# Side chain by side chain: a minibinder for ribonuclease P protein

The target was the ribonuclease P protein component from Betaproteobacteria.

Target sequence: MNFKFPSELRLLKTDDFSSVFNFRKRISGATLVINYRNNPLQYARLGLVVSKKVAKLSVDRNYMRRVLKELFRRNKANFSHLDLVIRPQKPFSHKNFNEIVQEFDMLIGKLKNK

Starting binder and first template: MDLSKLTEEQREVFELFLAYAKTGNPKYLERARELVRKYGLEPIDALYDYVAEKHGEEVAAIVAEIYLDVYDEVMQ

The predicted pose of the binder on its target:
Amino acid sequence: MNFKFPSELRLLKTDDFSSVFNFRKRISGATLVINYRNNPLQYARLGLVVSKKVAKLSVDRNYMRRVLKELFRRNKANFSHLDLVIRPQKPFSHKNFNEIVQEFDMLIGKLKNK
Amino acid sequence: MDLSKLTEEQREVFELFLAYAKTGNPKYLERARELVRKYGLEPIDALYDYVAEKHGEEVAAIVAEIYLDVYDEVMQ
């Protein structure tokens, strides 16, 4: 699976994460929480927080990061005015991939109205 | 085999990624990339735990994201 996408589409600095969290807007499903804020850009940016409290092993956390990066990449046109920080609340694996895709699609639908 | 030497390089790489995350200075990222390439440093739990203990889980998650991107880039 190829997760390459430009660094300009990523939130990788601590101040950027703080900016999103301090805006205090969020939506969630059974597994995913998305904090978001408007940005003045014409493209979306992605930050990820995959906590050890959710999954102890780095291989499991990296799987979740790679899935979430791919889902963002496929859908970024749908929220081009937003910075997003996405966090799983509980672990997911290959076994429930389709459920995560369905949840992500539902949450994106809600974000389109923002 | 000197395992402490490998541990020191792993710690250095995380500190460089952290410095990059805080400052945006590309010199830190470039140096970290060199070390990852040179030693084949993988993003492992012990290194994640090190950052989380010192700086918290949120910072560790940011550093881990940078690390995964760099590792995938240089080890392809």
């Amino acid at each position: 699976m190829n997760f390459k996408f430009p660094s300009e589409l990523r939130l990788l600095k601590t101040d950027d994460f703080s900016s999103v969290f301090n805006f205090r807007k969020r939506i969630s499903g059974a597994t995913l929480v998305i904090n978001y804020r408007n940005n003045p850009l014409q493209y979306a940016r992605l930050g990820l927080v995959v906590s050890k409290k959710v999954a102890k092993l780095s291989v499991d956390r990296n799987y979740m990061r790679r899935v979430l990066k791919e889902l963002f990449r496929r859908n970024k046109a749908n929220f081009s005015h937003l910075d997003l920080v996405i966090r799983p609340q509980k672990p997911f694996s290959h076994k429930n991939f389709n459920e995560i895709v369905q949840e992500f699609d539902m949450l994106i639908g809600k974000l389109k109205n923002k | 085999m000197d395992l402490s030497k490998l541990t020191e390089e792993q710690r250095e790489v995380f500190e460089l990624f952290l410095a990059y995350a805080k400052t945006g200075n590309p010199k830190y990222l470039e140096r970290a990339r060199e070390l990852v390439r040179k030693y084949g440093l993988e993003p492992i739990d012990a290194l994640y735990d090190y950052v989380a203990e010192k700086h918290g889980e949120e910072v560790a998650a940011i550093v881990a994201e940078i690390y995964l991107d760099v590792y995938d880039e240089v080890m392809q």

Every structure and every effect on binding described here was computed by a predictive model, not measured.

## 1. D45H and E65D

In the binder's helix 3, D45 hydrogen-bonded to target S58 and formed a salt bridge with R61. In helix 4, E65 paired with target R10 and K69. The double mutation ranked far lower, with no reliable binding pose. Removing one negative charge and shortening the reach of another probably suited this basic surface poorly.

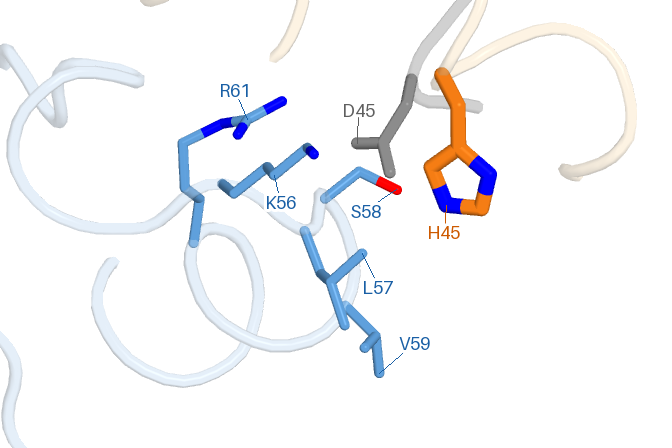
D45H overlaid on the template's pose near target S58 and R61, with the old side chain gray, the new one orange and target residues blue. The close-ups each come from a single predicted structure, whose polar contacts are dashed; the text goes by what most predictions agree on, which may be fewer bonds.

## 2. A21E

Binder A21, in helix 1, shared a backbone-to-backbone hydrogen bond with target T14. Glutamate here ranked lower, and the binder could not be placed with confidence. Such a close approach of backbones may leave little room for a longer side chain.

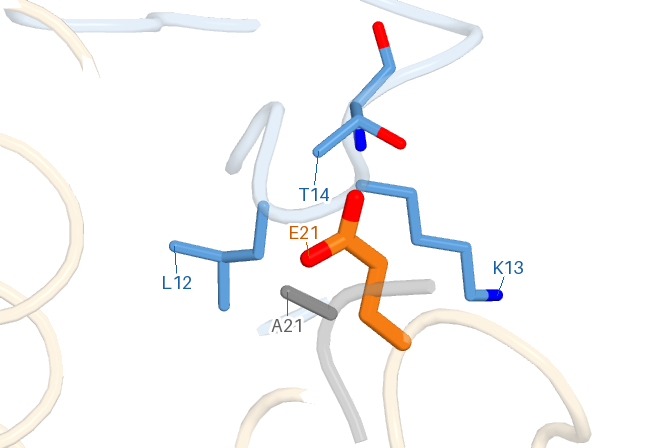
A21E overlaid on the template's pose beside target L12, K13 and T14.

## 3. I44T

I44, in the binder's helix 3, only grazed target S58. With threonine the ranking hardly moved, and the template stayed. T44 made no consistent target contact, suggesting a peripheral position.

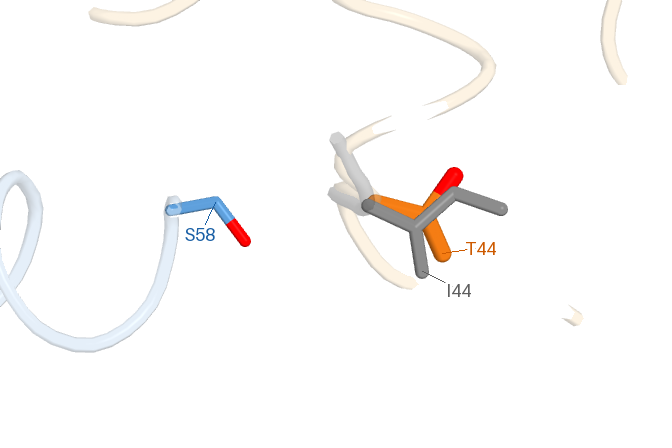
I44T with target S58.

## 4. E58W

Binder E58, in helix 4, rested against target F21. Tryptophan ranked about level and was not kept. It reached target T14 and F17 as well as F21, so wider contact alone brought no predicted benefit.

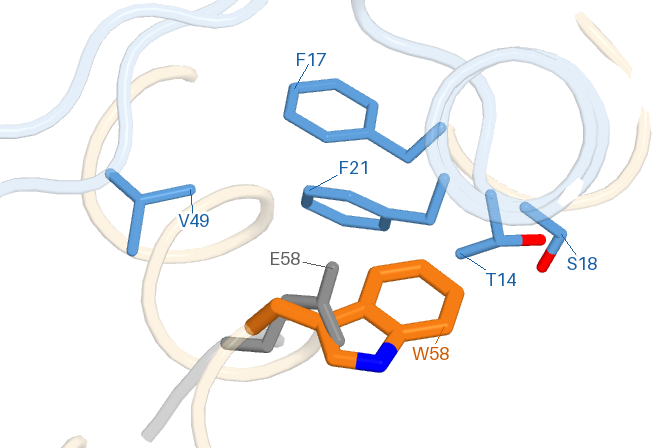
E58W among target T14, F17 and F21.

## 5. E57D and E58L

These neighbors sat in the binder's helix 4, where E57 brushed target S51 and K52, and E58 lay against F21. The variant ranked higher and became the template.

D57 hydrogen-bonded to target S51, while L58 packed against F21 and V49. Binder E65 also gained a hydrogen bond to the backbone of target L48. Leucine plausibly fitted the nonpolar patch better than charged glutamate or bulky tryptophan, though either mutation could account for the gain.

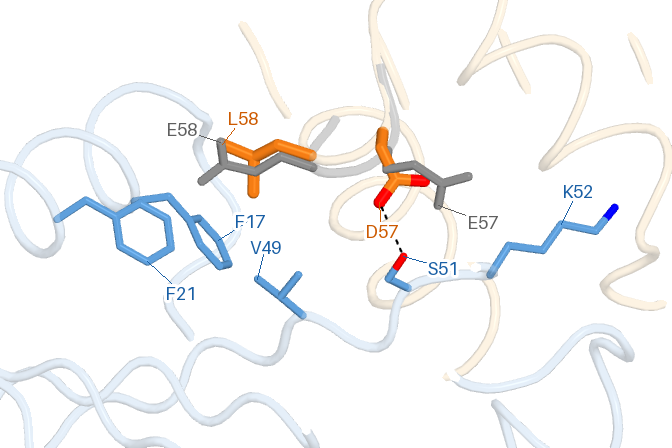
E57D and E58L with target F21, V49, S51 and K52.

## 6. Y20F and A61G

Binder Y20, in helix 1, touched target L12, and A61, in helix 4, touched target V49. Mutating both lowered the ranking. F20 still met L12, but G61 merely skimmed target R65, and binder L58 also lost V49. Glycine may have loosened the packing or the helix, although its effect was not isolated.

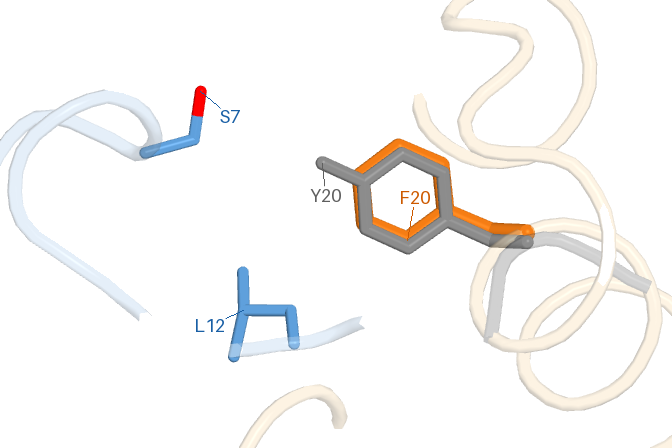
Y20F near target S7 and L12.

## 7. L68Y and D72E

Farther along helix 4, binder L68 lay against target N62, R65 and R66, while D72 formed a salt bridge with R66. This pair of mutations ranked higher, and both were carried forward.

Y68 packed against R65, and E72 only brushed R66. Elsewhere, binder D45 gained a salt bridge to target K52 while losing some contact with S58, and binder D57 reached target K53. The mutated residues' own contacts do not explain the gain, which may reflect these wider adjustments.

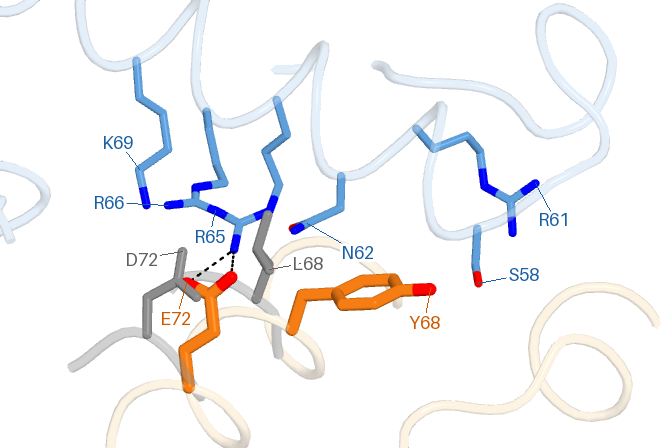
L68Y and D72E facing target N62, R65, R66 and K69.

## 8. A61S and Y68T

Binder A61 sat against target V49, and Y68 against target R65. The variant ranked below the template. S61 kept V49 and added a hydrogen bond to the backbone of target V50, but T68 scarcely reached N62 and R65. The bridge from binder D45 to target K52 also disappeared, so losses may have outweighed the new bond.

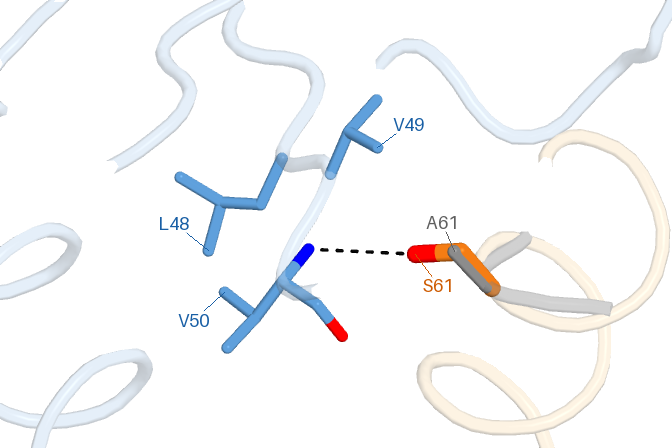
A61S beside target L48, V49 and V50.

## 9. A21L

Leucine replaced binder A21, the backbone partner of target T14. It ranked far lower. The binder shifted, the hydrogen bond vanished, and L21 made only glancing contact with target R10 and L12. Together with A21E, this suggests that larger side chains fit poorly here, whether charged or nonpolar.

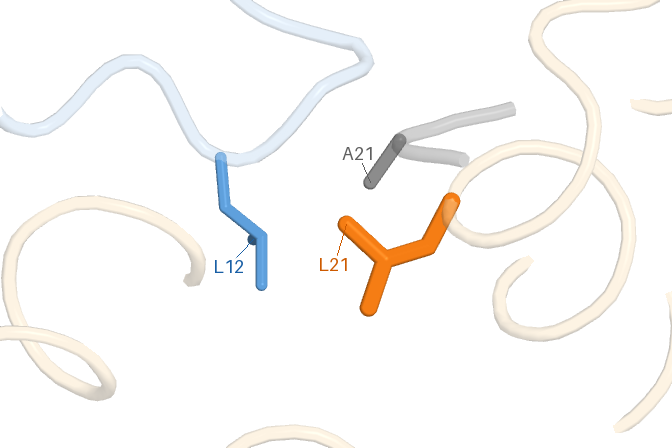
A21L near target L12, with the old binder overlaid on the new pose.

## 10. Y68N

Binder Y68, which leaned on target R65, became asparagine. The ranking was essentially unchanged, and tyrosine stayed. N68 also packed against R65, so the aromatic ring seemed dispensable in this template.

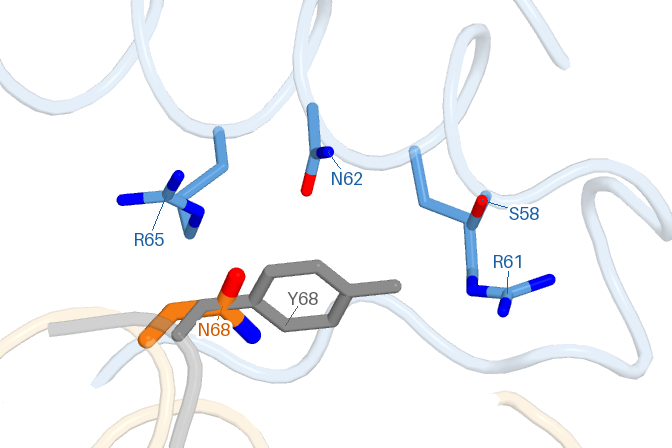
Y68N with target N62 and R65.

## 11. D45K and Y68Q

Binder D45 formed salt bridges with target K52 and R61, while Y68 contacted R65. Together, the mutations ranked far lower and yielded no dependable pose. Since position 68 had tolerated a similar amide, the likelier cause was lysine at 45 facing positive target charges.

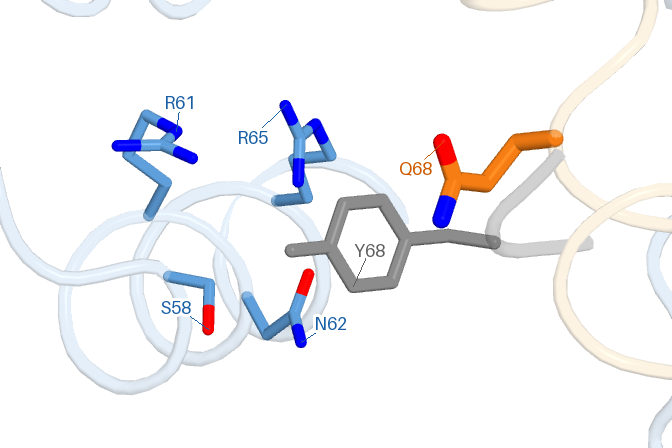
Y68Q near target S58, R61, N62 and R65.

## 12. D57E and Y68D

Binder D57 hydrogen-bonded to target S51 and touched K53, and Y68 rested on R65. The variant fell far below the template.

E57 lost the hydrogen bond, D68 formed a salt bridge with target K69, and binder D45 let go of target K52. The new charge pair apparently could not offset these losses, though neither mutation was tested alone.

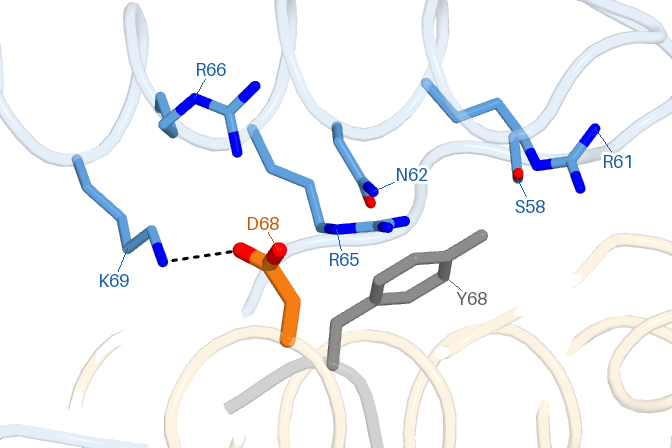
Y68D with target R65, R66 and K69.

## 13. D45E

This mutation lengthened binder D45, the partner of target K52 and R61, by one carbon. It ranked higher, giving a new template.

E45 kept both salt bridges and hydrogen-bonded to the side chain and backbone of target S58, while its own backbone bonded to K52. Binder Y68 also gained a hydrogen bond to the S58 backbone. The extra reach probably let the acid satisfy charged and polar partners at once.

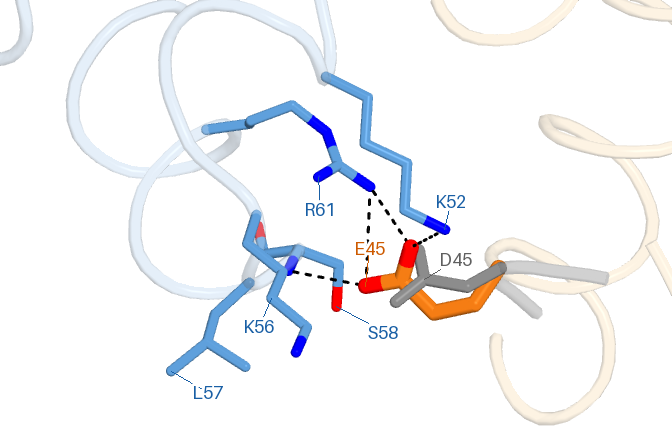
D45E among target K52, S58 and R61.

## 14. E45R and E65R

Binder E45 paired with target K52 and R61, and E65 with target R10 and R65. Reversing both charges sent the ranking far lower and left the pose uncertain. Repulsion between the new arginines and these basic patches is the likely explanation.

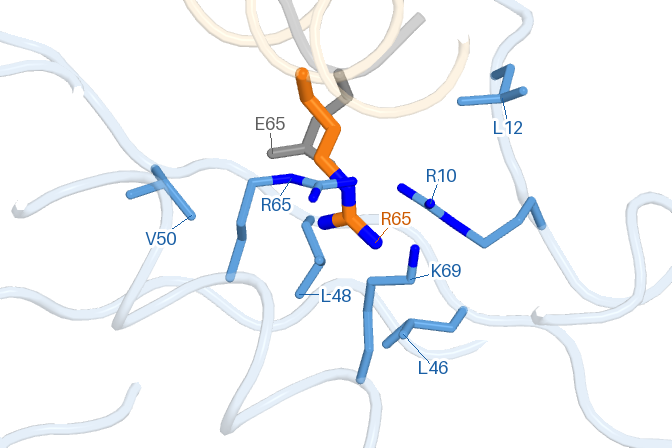
E65R overlaid on the template's pose near target R10, R65 and K69.

## 15. Y48Q and I62M

In helix 3, binder Y48 lay against target S51 and K52 and hydrogen-bonded to the K52 backbone. In helix 4, I62 touched target T14 and F17. The variant ranked far lower, without a trustworthy pose. Trading a ring and a branched side chain for flexible ones may have disturbed either patch or both.

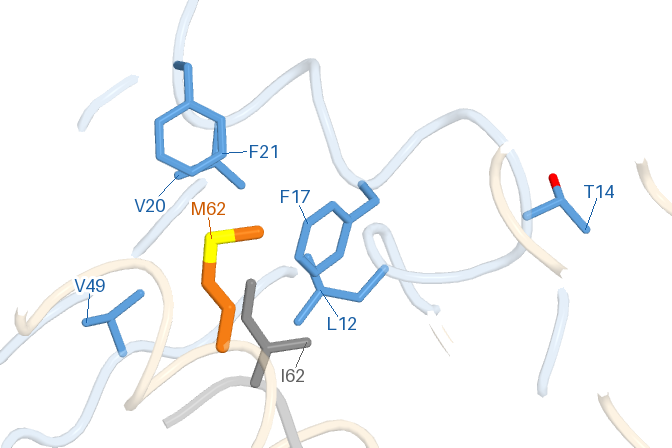
I62M with target L12, T14 and F17.

## 16. L58E and Y68D

Binder L58 covered target F21 and V49, while Y68 touched target N62 and R65 and bonded to the S58 backbone. With acids at both positions, the design ranked far lower.

E58 kept only F21, D68 again paired with target K69, and binder Y48 lost its hold on target S51 and K52. Both variants containing D68 fared badly, hinting that even a basic target does not welcome acids everywhere, although each carried a second mutation.

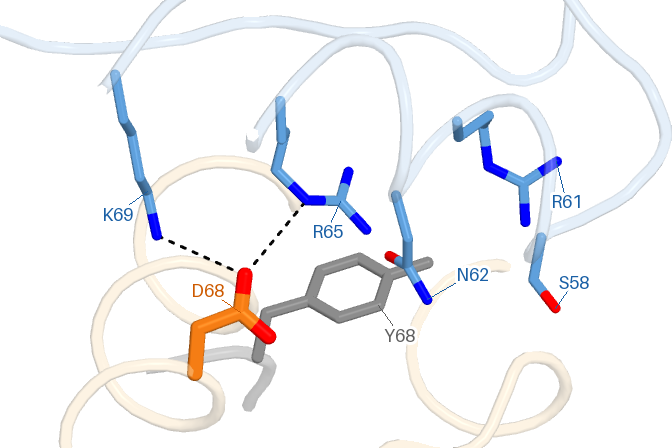
Y68D beside target S58, N62, R65 and K69.

## 17. I62L

Binder I62, nestled against target T14 and F17, was exchanged for its isomer. Leucine ranked lower. It retained both partners and added target L12, so the contacts do not explain the drop. Isoleucine's shape may simply fit better.

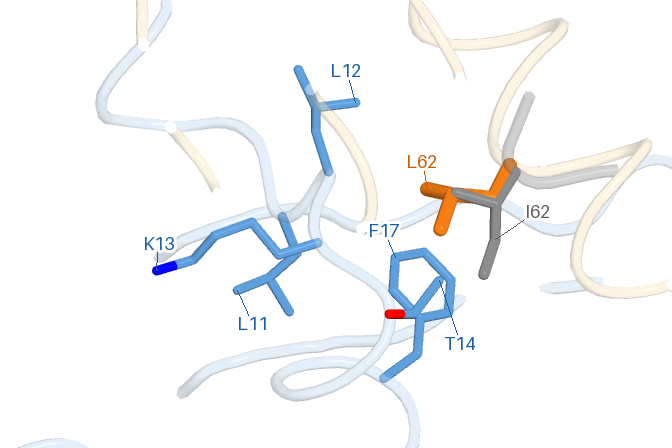
I62L against target L12, T14 and F17.

## 18. E72D

In the current template, binder E72 formed salt bridges with target R65, R66 and K69. Aspartate ranked about the same and was not adopted. D72 had no lasting target contact, suggesting that these bridges near the helix end contributed little.

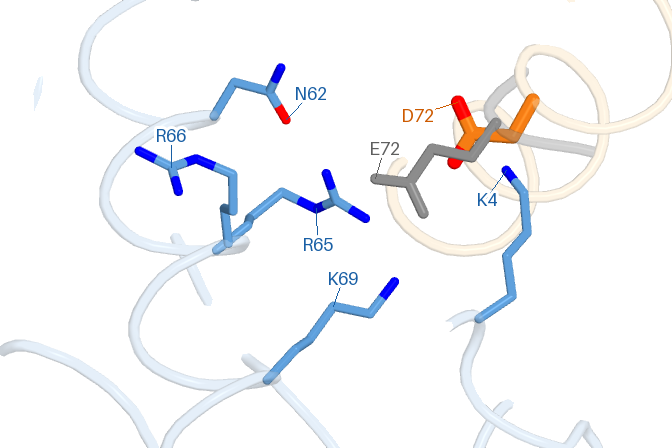
E72D near target R65, R66 and K69.

## 19. L35F

L35, in the binder's helix 2, had no persistent contact with the target. Phenylalanine ranked higher and was kept. It made no persistent contact either, so the interface offers no explanation. Better packing within the binder is one possibility.

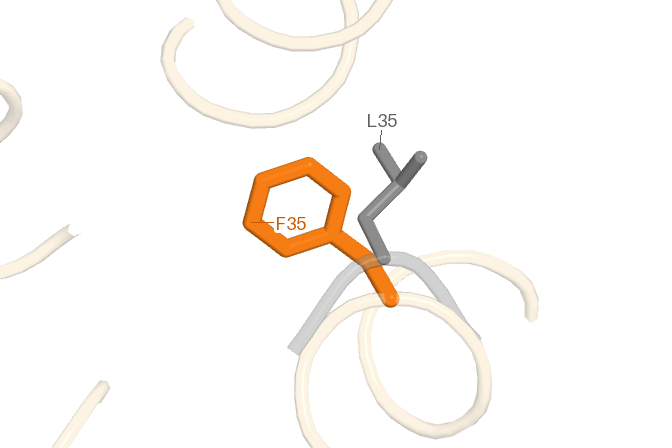
L35F, with no target residue close enough to draw.

## The best design

The best design carried L35F, D45E, E57D, E58L, L68Y and D72E. It ranked far higher than the start, with a confidently predicted interface.

Final sequence: MDLSKLTEEQREVFELFLAYAKTGNPKYLERAREFVRKYGLEPIEALYDYVAEKHGDLVAAIVAEIYYDVYEEVMQ

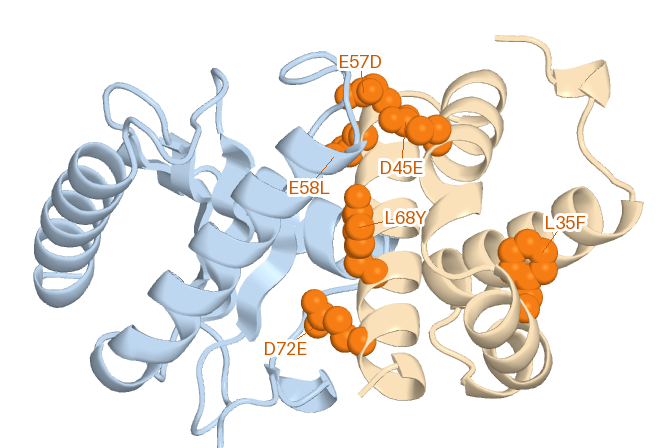
The final complex, with the target pale blue, the binder pale orange and side chains that differ from the start as orange spheres.

## What this target wants from a binder

The predictions favor well-placed acids on helices 3 and 4. The clearest case is glutamate at binder position 45, reaching target K52, S58 and R61. Binder E65 and D69 pair with target R10 and R65, and D57 hydrogen-bonds to target S51, though their separate contributions were not tested.

They also favor closely fitted packing: binder L58 on target F21 and V49, A61 on V49, I62 on T14 and F17, and Y48 on S51 and K52. Position 21 appears to need a small residue where its backbone meets target T14. Away from the interface, phenylalanine is preferred to leucine at 35, while positions 44, 68 and 72 allow some variation.

The predictions argue against positive charge at binder positions 45 and 65, bulk at 21 and leucine at 62. Aspartate at 68, glycine at 61 and glutamine at 48 also look risky, although these, like the charge reversals, were seen only in paired mutations.